The target was immunity protein 22 of a polymorphic toxin system from Pedobacter.

Target sequence: MAQQKIHVWAGTTDKTEEQFDKYFDQSKFIKDNSDLNQRSQFGKDLNLEKAYDEDWITVYHSRKRISIQSAIEELPIWDDQLEVAIYQAGVKKGLPLINAIISYADDELIIEKPLNSYNNLVYLGSFNNPS

Starting minibinder sequence: GLSPRDRAILEAARAVIREIYREAADGSGPIWRRFLRARSEEDAKRRFLQVSVVPVKRVLRGVEDPEVRRALLRRLRPEAIEALAELHRALAAQ

Computed backbone of the complex, before any changes:
Amino acid sequence: MAQQKIHVWAGTTDKTEEQFDKYFDQSKFIKDNSDLNQRSQFGKDLNLEKAYDEDWITVYHSRKRISIQSAIEELPIWDDQLEVAIYQAGVKKGLPLINAIISYADDELIIEKPLNSYNNLVYLGSFNNPS
Amino acid sequence: GLSPRDRAILEAARAVIREIYREAADGSGPIWRRFLRARSEEDAKRRFLQVSVVPVKRVLRGVEDPEVRRALLRRLRPEAIEALAELHRALAAQ
């Protein structure tokens, strides 16, 4: 694990904090992890067969739109070149101002439908996060 | 050179890294549970870097020049790794 792949989503959503957080709620699936129907909506949208590791997800949501640069600072990223790459992807997608950003680290995850909406957000891509 | 103000911010960021170390060394908190989930020394390093960076970035927001802010973030990363190595040695001695 010298190199970790992270996935990033960003955008603007009208969801309340409660509605936004509900997308990630996997409390039922942790209790009965054999029943894929109990996955969080996040797990379902990513087609995960196991509960995602909450240590590797970062979820930022606010009432007001902020610059994507400011939102990227809420991500658990030490590498400034990676922050630039995420910024460039966001600008390319037309997202200079956002109120939500998500990162999820998973080396084996492939986003099969990158143009779908995820919690009302846009998938920016996968990025290598150096150790 | 850093201005005296930016040097004080750097020292505050270092203090944040030490506090995260102390919370992990407490042996009962959520940071310690992250280490129990680690699959390797490298994974433990990634988990420590994960928990430490946002608190550090929040302190560094006091630095007005974005290029200085980024340079300090680059400088602090190996210090966070050293804090993890110290934590591992301390826990192994128990």

All structures and binding outcomes described here were computed, and none was measured.

## Round 1: positions 56 and 57

Val56→Thr/Lys57→Ala left the starting design a far weaker predicted binder. In the binder's third helix, Lys57 had hydrogen-bonded to the backbone of target Glu73, Leu75 and Ile77 and formed a salt bridge with target Glu83, whereas alanine made no lasting contact. Binder Val56 had packed against target Trp78, which threonine only grazed, and binder Leu76 also lost contact with that ring. Either edit could have been responsible, and the starting design remained the running best.

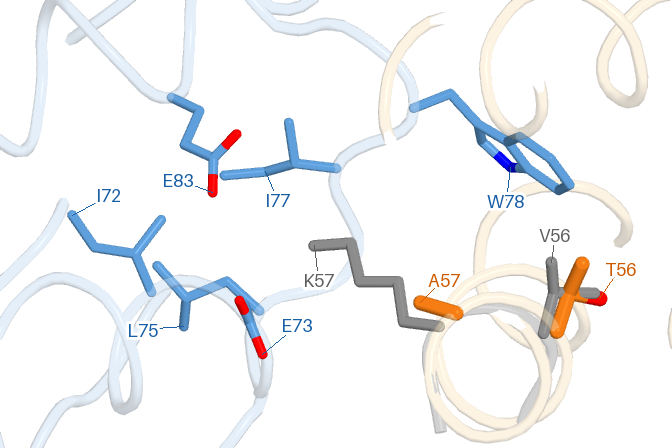
Val56→Thr/Lys57→Ala with target Glu73, Leu75, Ile77, Trp78 and Glu83, showing old side chains in gray, new ones in orange and target residues in blue. The close-ups each come from a single predicted structure, whose polar contacts are dashed; the discussion ignores those that don't recur across predictions.

## Round 2: position 34

Arg34→Ala sent predicted binding sharply downward from the running best. From the binder's second helix, arginine had lain against the target loop residue Asp55, pairing with its charge and hydrogen-bonding to its backbone. Alanine scarcely reached it. Binder Arg46 and Arg47 also lost their packing on target Trp56, and binder Leu49 its backbone hydrogen bond to target Trp78, suggesting that Arg34 helped to seat the wider interface.

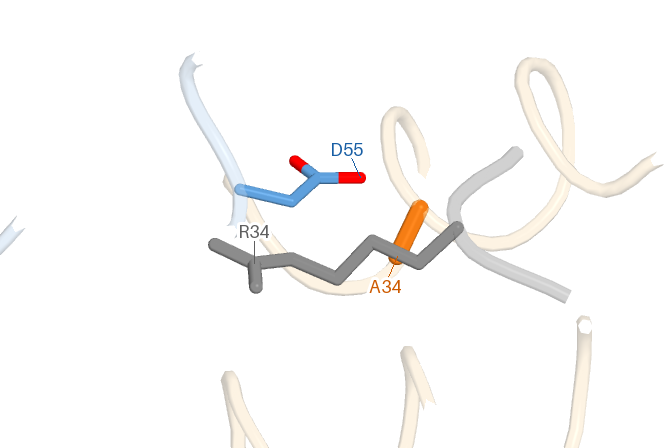
Arg34→Ala beside target Asp55.

## Round 3: position 49

Leu49→Val was a predicted setback relative to the running best. At this third-helix position, both residues packed against target Trp78 and hydrogen-bonded to it through their backbone, so the contacts did not explain the difference. The shorter, β-branched valine may have filled the space less well or suited the helix less.

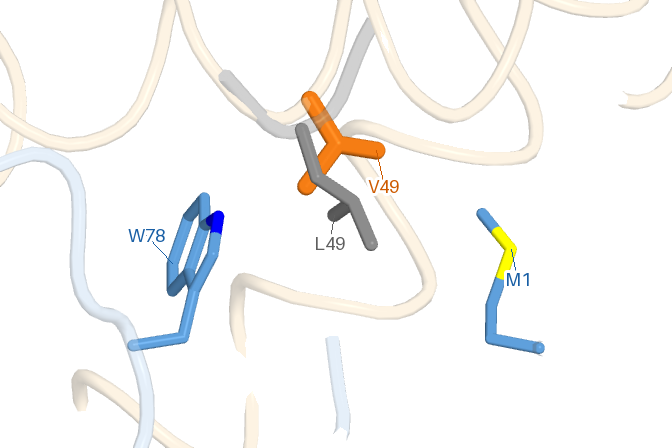
Leu49→Val with target Met1 and Trp78.

## Round 4: positions 34 and 73

Modelled binding by the Arg34→Tyr/Leu73→Ser variant trailed far behind that of the running best. Tyrosine still rested against target Asp55, but without arginine's salt bridge or hydrogen bond. In the binder's fourth helix, the small, polar serine gave up nearly all of leucine's contact with target Trp78, and the hydrogen bond from binder Leu49 was again lost. The result was consistent with a need for arginine at position 34, although the two edits could not be separated.

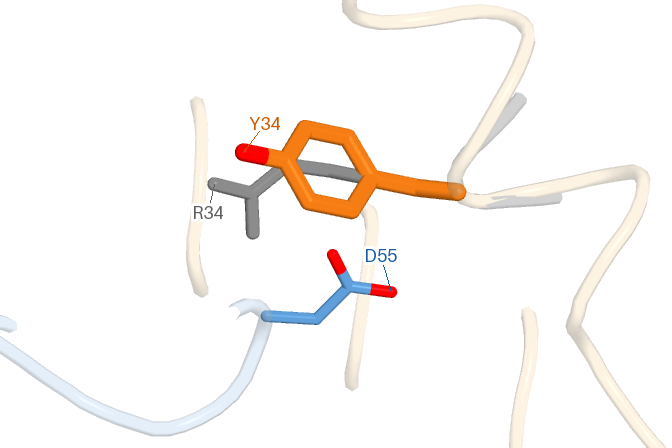
Arg34→Tyr beside target Asp55.

## Round 5: position 43

The Asp43→Glu edit hurt predicted binding and was not kept. It lengthened a side chain in the binder's third helix without changing its charge, and both residues only brushed target Trp56. Binder Arg47 gained packing against target Asp55, but nothing in the contacts accounted for the decline.

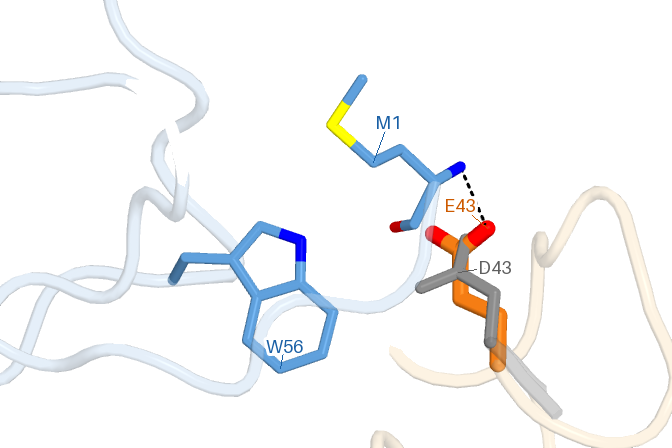
Asp43→Glu with target Met1 and Trp56.

## Round 6: position 37

Following Arg37→Ala, the complex showed essentially unchanged predicted binding. The edit removed a salt bridge from the binder's second helix to target Asp55 and put no stable contact in its place. That bridge was probably redundant, since binder Arg34 and Arg47 engaged the same carboxylate. The starting design was still the running best.

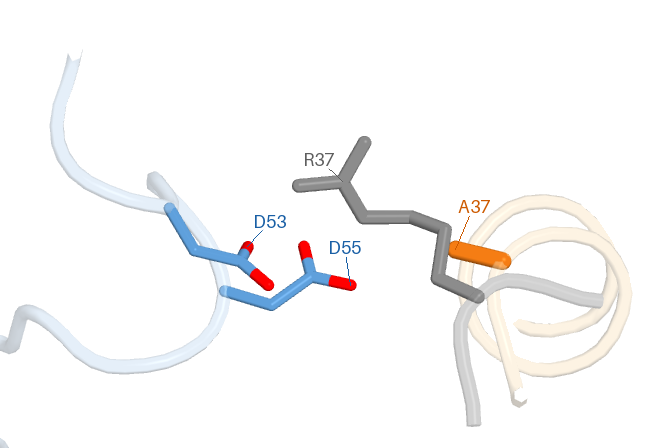
Arg37→Ala with target Asp53 and Asp55.

## Round 7: positions 53 and 77

Val53→Ala/Arg77→Lys made the design a stronger predicted binder, and both edits entered the running best. In the third helix, alanine preserved valine's packing against target Pro76, Ile77 and Trp78. In the fourth, lysine kept arginine's packing on target Trp78 and Ser131 and its hydrogen bond to the backbone of target Pro130, though not the one to Ser131. Binder Leu49 gained contact with target Ser131. A smaller, helix-favoring residue at position 53 may have let the target loop settle more comfortably, but neither edit was tested alone.

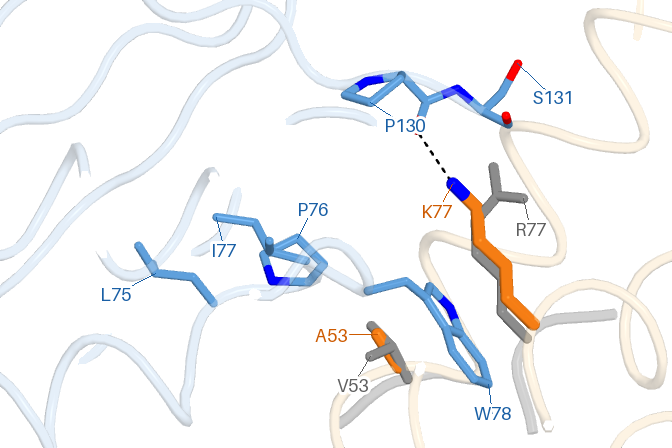
Val53→Ala/Arg77→Lys with target Pro76, Ile77, Trp78, Pro130 and Ser131.

## Round 8: position 76

With Leu76→Tyr, computed binding fell far below that of the new running best. Leucine, in the binder's fourth helix, had been among the nonpolar side chains surrounding target Trp78. Tyrosine hardly touched the indole despite its greater size, which suggested that its rigid, hydroxyl-bearing ring could not fit where leucine had.

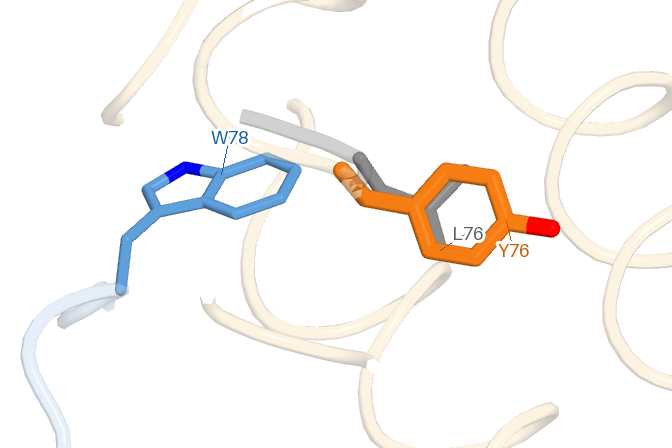
Leu76→Tyr beside target Trp78.

## Round 9: positions 49 and 53

Leu49→Asp/Ala53→Trp was a severe predicted setback. In the running best, both third-helix residues packed against target Trp78, with Ala53 also meeting target Pro76 and Ile77. The variant could not be placed reliably on the target, so its contacts were unknown. A charge beside the indole and a bulky ring in alanine's small space were both plausible causes.

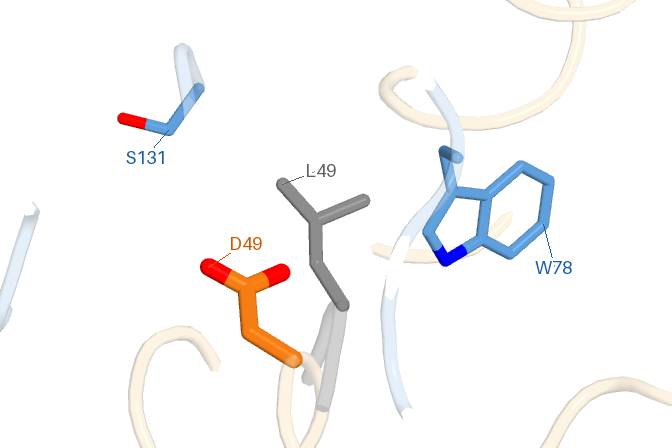
Leu49→Asp with target Trp78 and Ser131.

## Round 10: position 49

Predicted binding by the Leu49→Met variant resembled that of the running best. Methionine reproduced leucine's packing on target Trp78 and Ser131 and its backbone hydrogen bond to Trp78, although binder Glu42 lost a hydrogen bond to target Ser131. Set beside the valine result, this suggested a preference for a nonpolar side chain of roughly leucine's size. Leucine was retained.

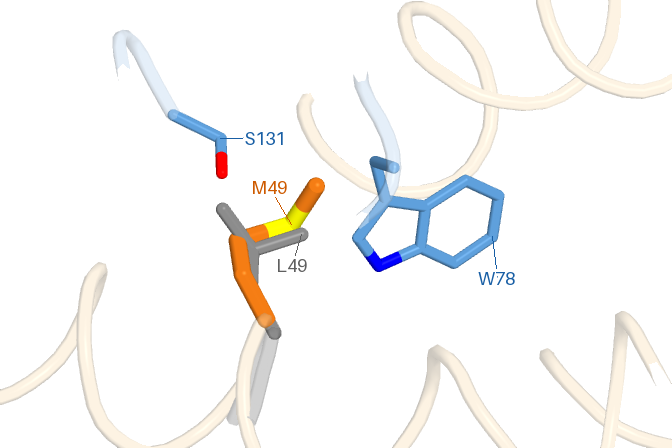
Leu49→Met with target Trp78 and Ser131.

## Round 11: positions 43 and 77

The Asp43→Gly/Lys77→Leu edits badly hurt predicted binding and were set aside. Binder Asp43 had only skimmed target Trp56, while Lys77 had packed on target Trp78 and Ser131 and hydrogen-bonded to the backbone of target Pro130. No trustworthy bound arrangement emerged for the variant. Leucine's side chain could not have supplied that bond, and glycine may have loosened the third helix, but their shares in the loss were unresolved.

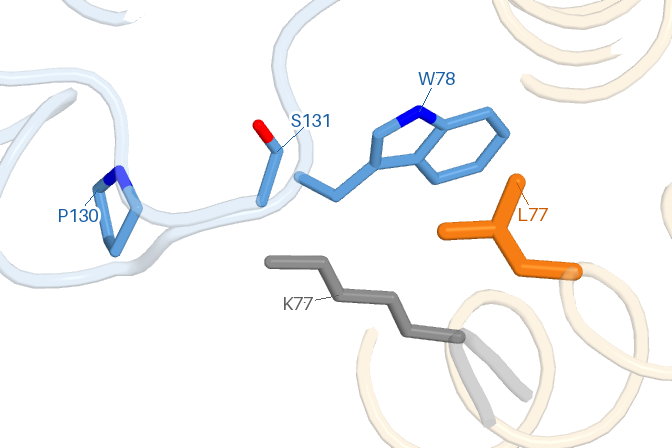
Lys77→Leu with target Trp78, Pro130 and Ser131.

## Round 12: position 84

Following Leu84→Gly, the complex showed improved predicted binding, and the edit was carried into the running best. Neither residue at this fourth-helix position made sustained contact with the target, and the only change elsewhere was that binder Glu42 ceased to pack on target Ala2. The contacts therefore did not explain the gain, although removing the side chain might have altered how the binder's helices settled together.

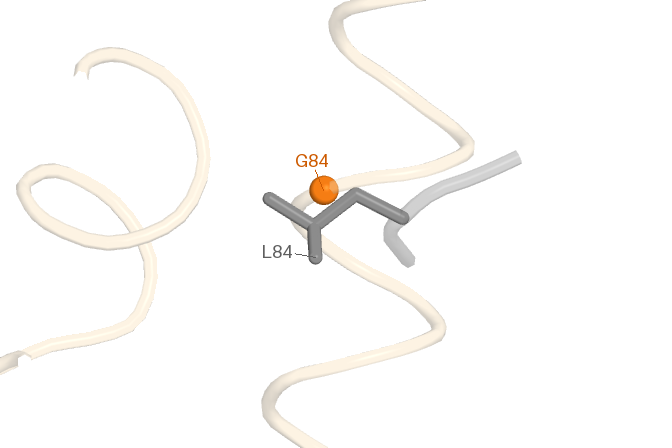
Leu84→Gly, with no target residue near enough to be drawn.

## Round 13: position 50

Gln50→Met left the design about as good a predicted binder as the running best. Both third-helix residues lay against target Trp56 and Pro76, suggesting that their similar length mattered more than glutamine's amide. Binder Lys77 gained a salt bridge to target Asp79 without evident net benefit, and glutamine was kept.

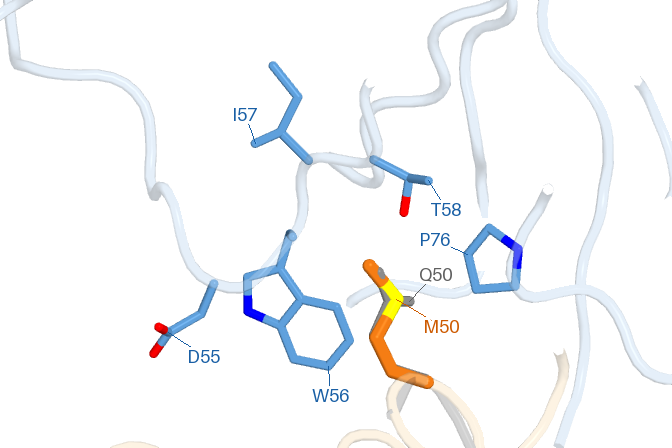
Gln50→Met with target Asp55, Trp56, Ile57, Thr58 and Pro76.

## Round 14: positions 49 and 77

Leu49→Trp/Lys77→Trp moved modelled binding downward from the running best. Both new rings packed against target Trp78. Position 49 exchanged its hydrogen bond to Trp78 for one to the backbone of target Pro76, and position 77 lost its bond to target Pro130. Among other shifts, binder Ala53 and Val56 lost contact with target Trp78 while binder Arg74 gained it. The added bulk seemed to have reshaped the pocket around the indole, though neither edit could be singled out.

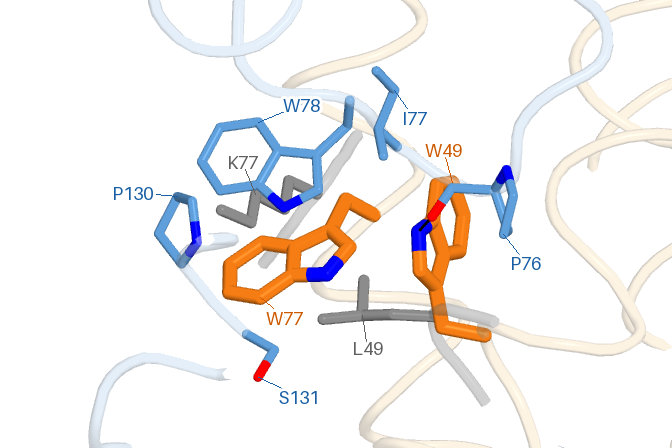
Leu49→Trp/Lys77→Trp with target Pro76, Trp78, Pro130 and Ser131.

## Round 15: positions 74 and 80

Arg74→Phe/Ala80→Met amounted to a large predicted setback against the running best. In the fourth helix, phenylalanine forfeited arginine's salt bridge to target Asp80 and made only glancing contact with target Trp78, while binder Arg70 took up a bridge to Asp80. Methionine packed on Trp78 as alanine had, but binder Leu76 lost that contact and binder Lys77 lost its hydrogen bond to target Pro130. The missing charge, crowding by methionine, or both could have been responsible.

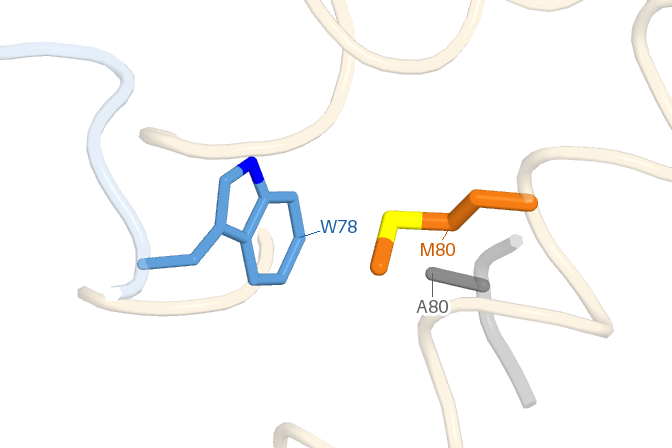
Ala80→Met beside target Trp78.

## Round 16: positions 47 and 61

Computed binding by the Arg47→Gly/Arg61→Gln variant was close to that of the running best, and the edits were not adopted. In the third helix, Arg47 had paired with target Asp55 and packed on target Trp56, and Arg61 had paired with target Glu73 and Glu74. Their replacements scarcely met the target. These salt bridges may have contributed little, or a new one between binder Arg69 and target Glu73 may have compensated.

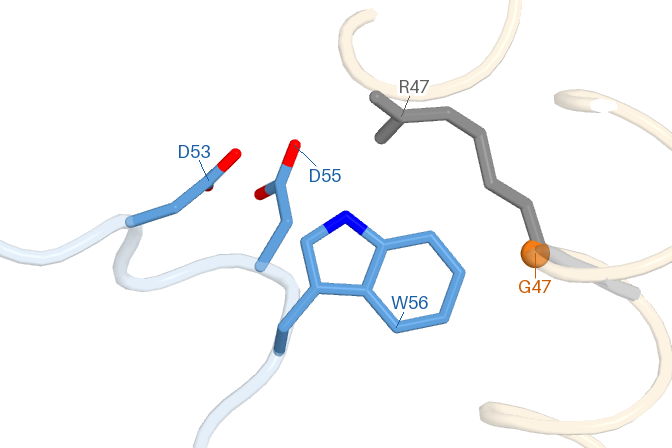
Arg47→Gly with target Asp53, Asp55 and Trp56.

## The resulting design

The best design in the series was that of round 12, which carried Val53→Ala/Arg77→Lys/Leu84→Gly. It was predicted to bind far better than the starting design, with a confidently modelled interface.

Final sequence: GLSPRDRAILEAARAVIREIYREAADGSGPIWRRFLRARSEEDAKRRFLQVSAVPVKRVLRGVEDPEVRRALLRRLKPEAIEAGAELHRALAAQ

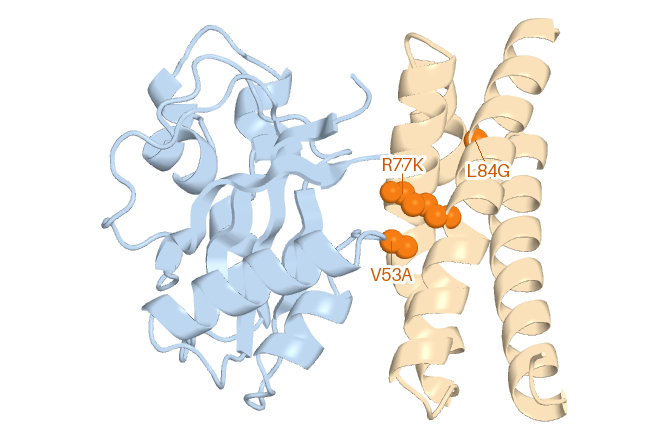
The whole final complex, with the target in pale blue, the binder in pale orange and the side chains that differ from the start as orange spheres.

The predictions favored a close-fitting pocket around target Trp78, built from small and medium nonpolar side chains. On the binder this meant leucine or methionine at position 49, together with Ala53, Val56, Leu73, Leu76 and Ala80, while Lys77 both packed on the ring and bonded to the target backbone. Glutamine and methionine served equally at binder position 50, against target Trp56 and Pro76. Away from the interface, glycine was preferred to leucine at position 84 for reasons that remained unclear.

Around the pocket, the predictions favored basic residues that engaged both a carboxylate and the target backbone. The clearest was binder Arg34 at target Asp55. Binder Lys57, reaching target Glu83 and the backbone before Trp78, appeared similar but was changed only alongside another edit, as was binder Arg74, which paired with target Asp80. The salt bridges of binder Arg37, Arg47 and Arg61 appeared more expendable. The predictions argued against losing Arg34 and against valine at 49, tyrosine at 76 or glutamate at 43. On the less direct evidence of paired edits, they also disfavored bringing bulky, acidic or small polar side chains into the pocket that held target Trp78.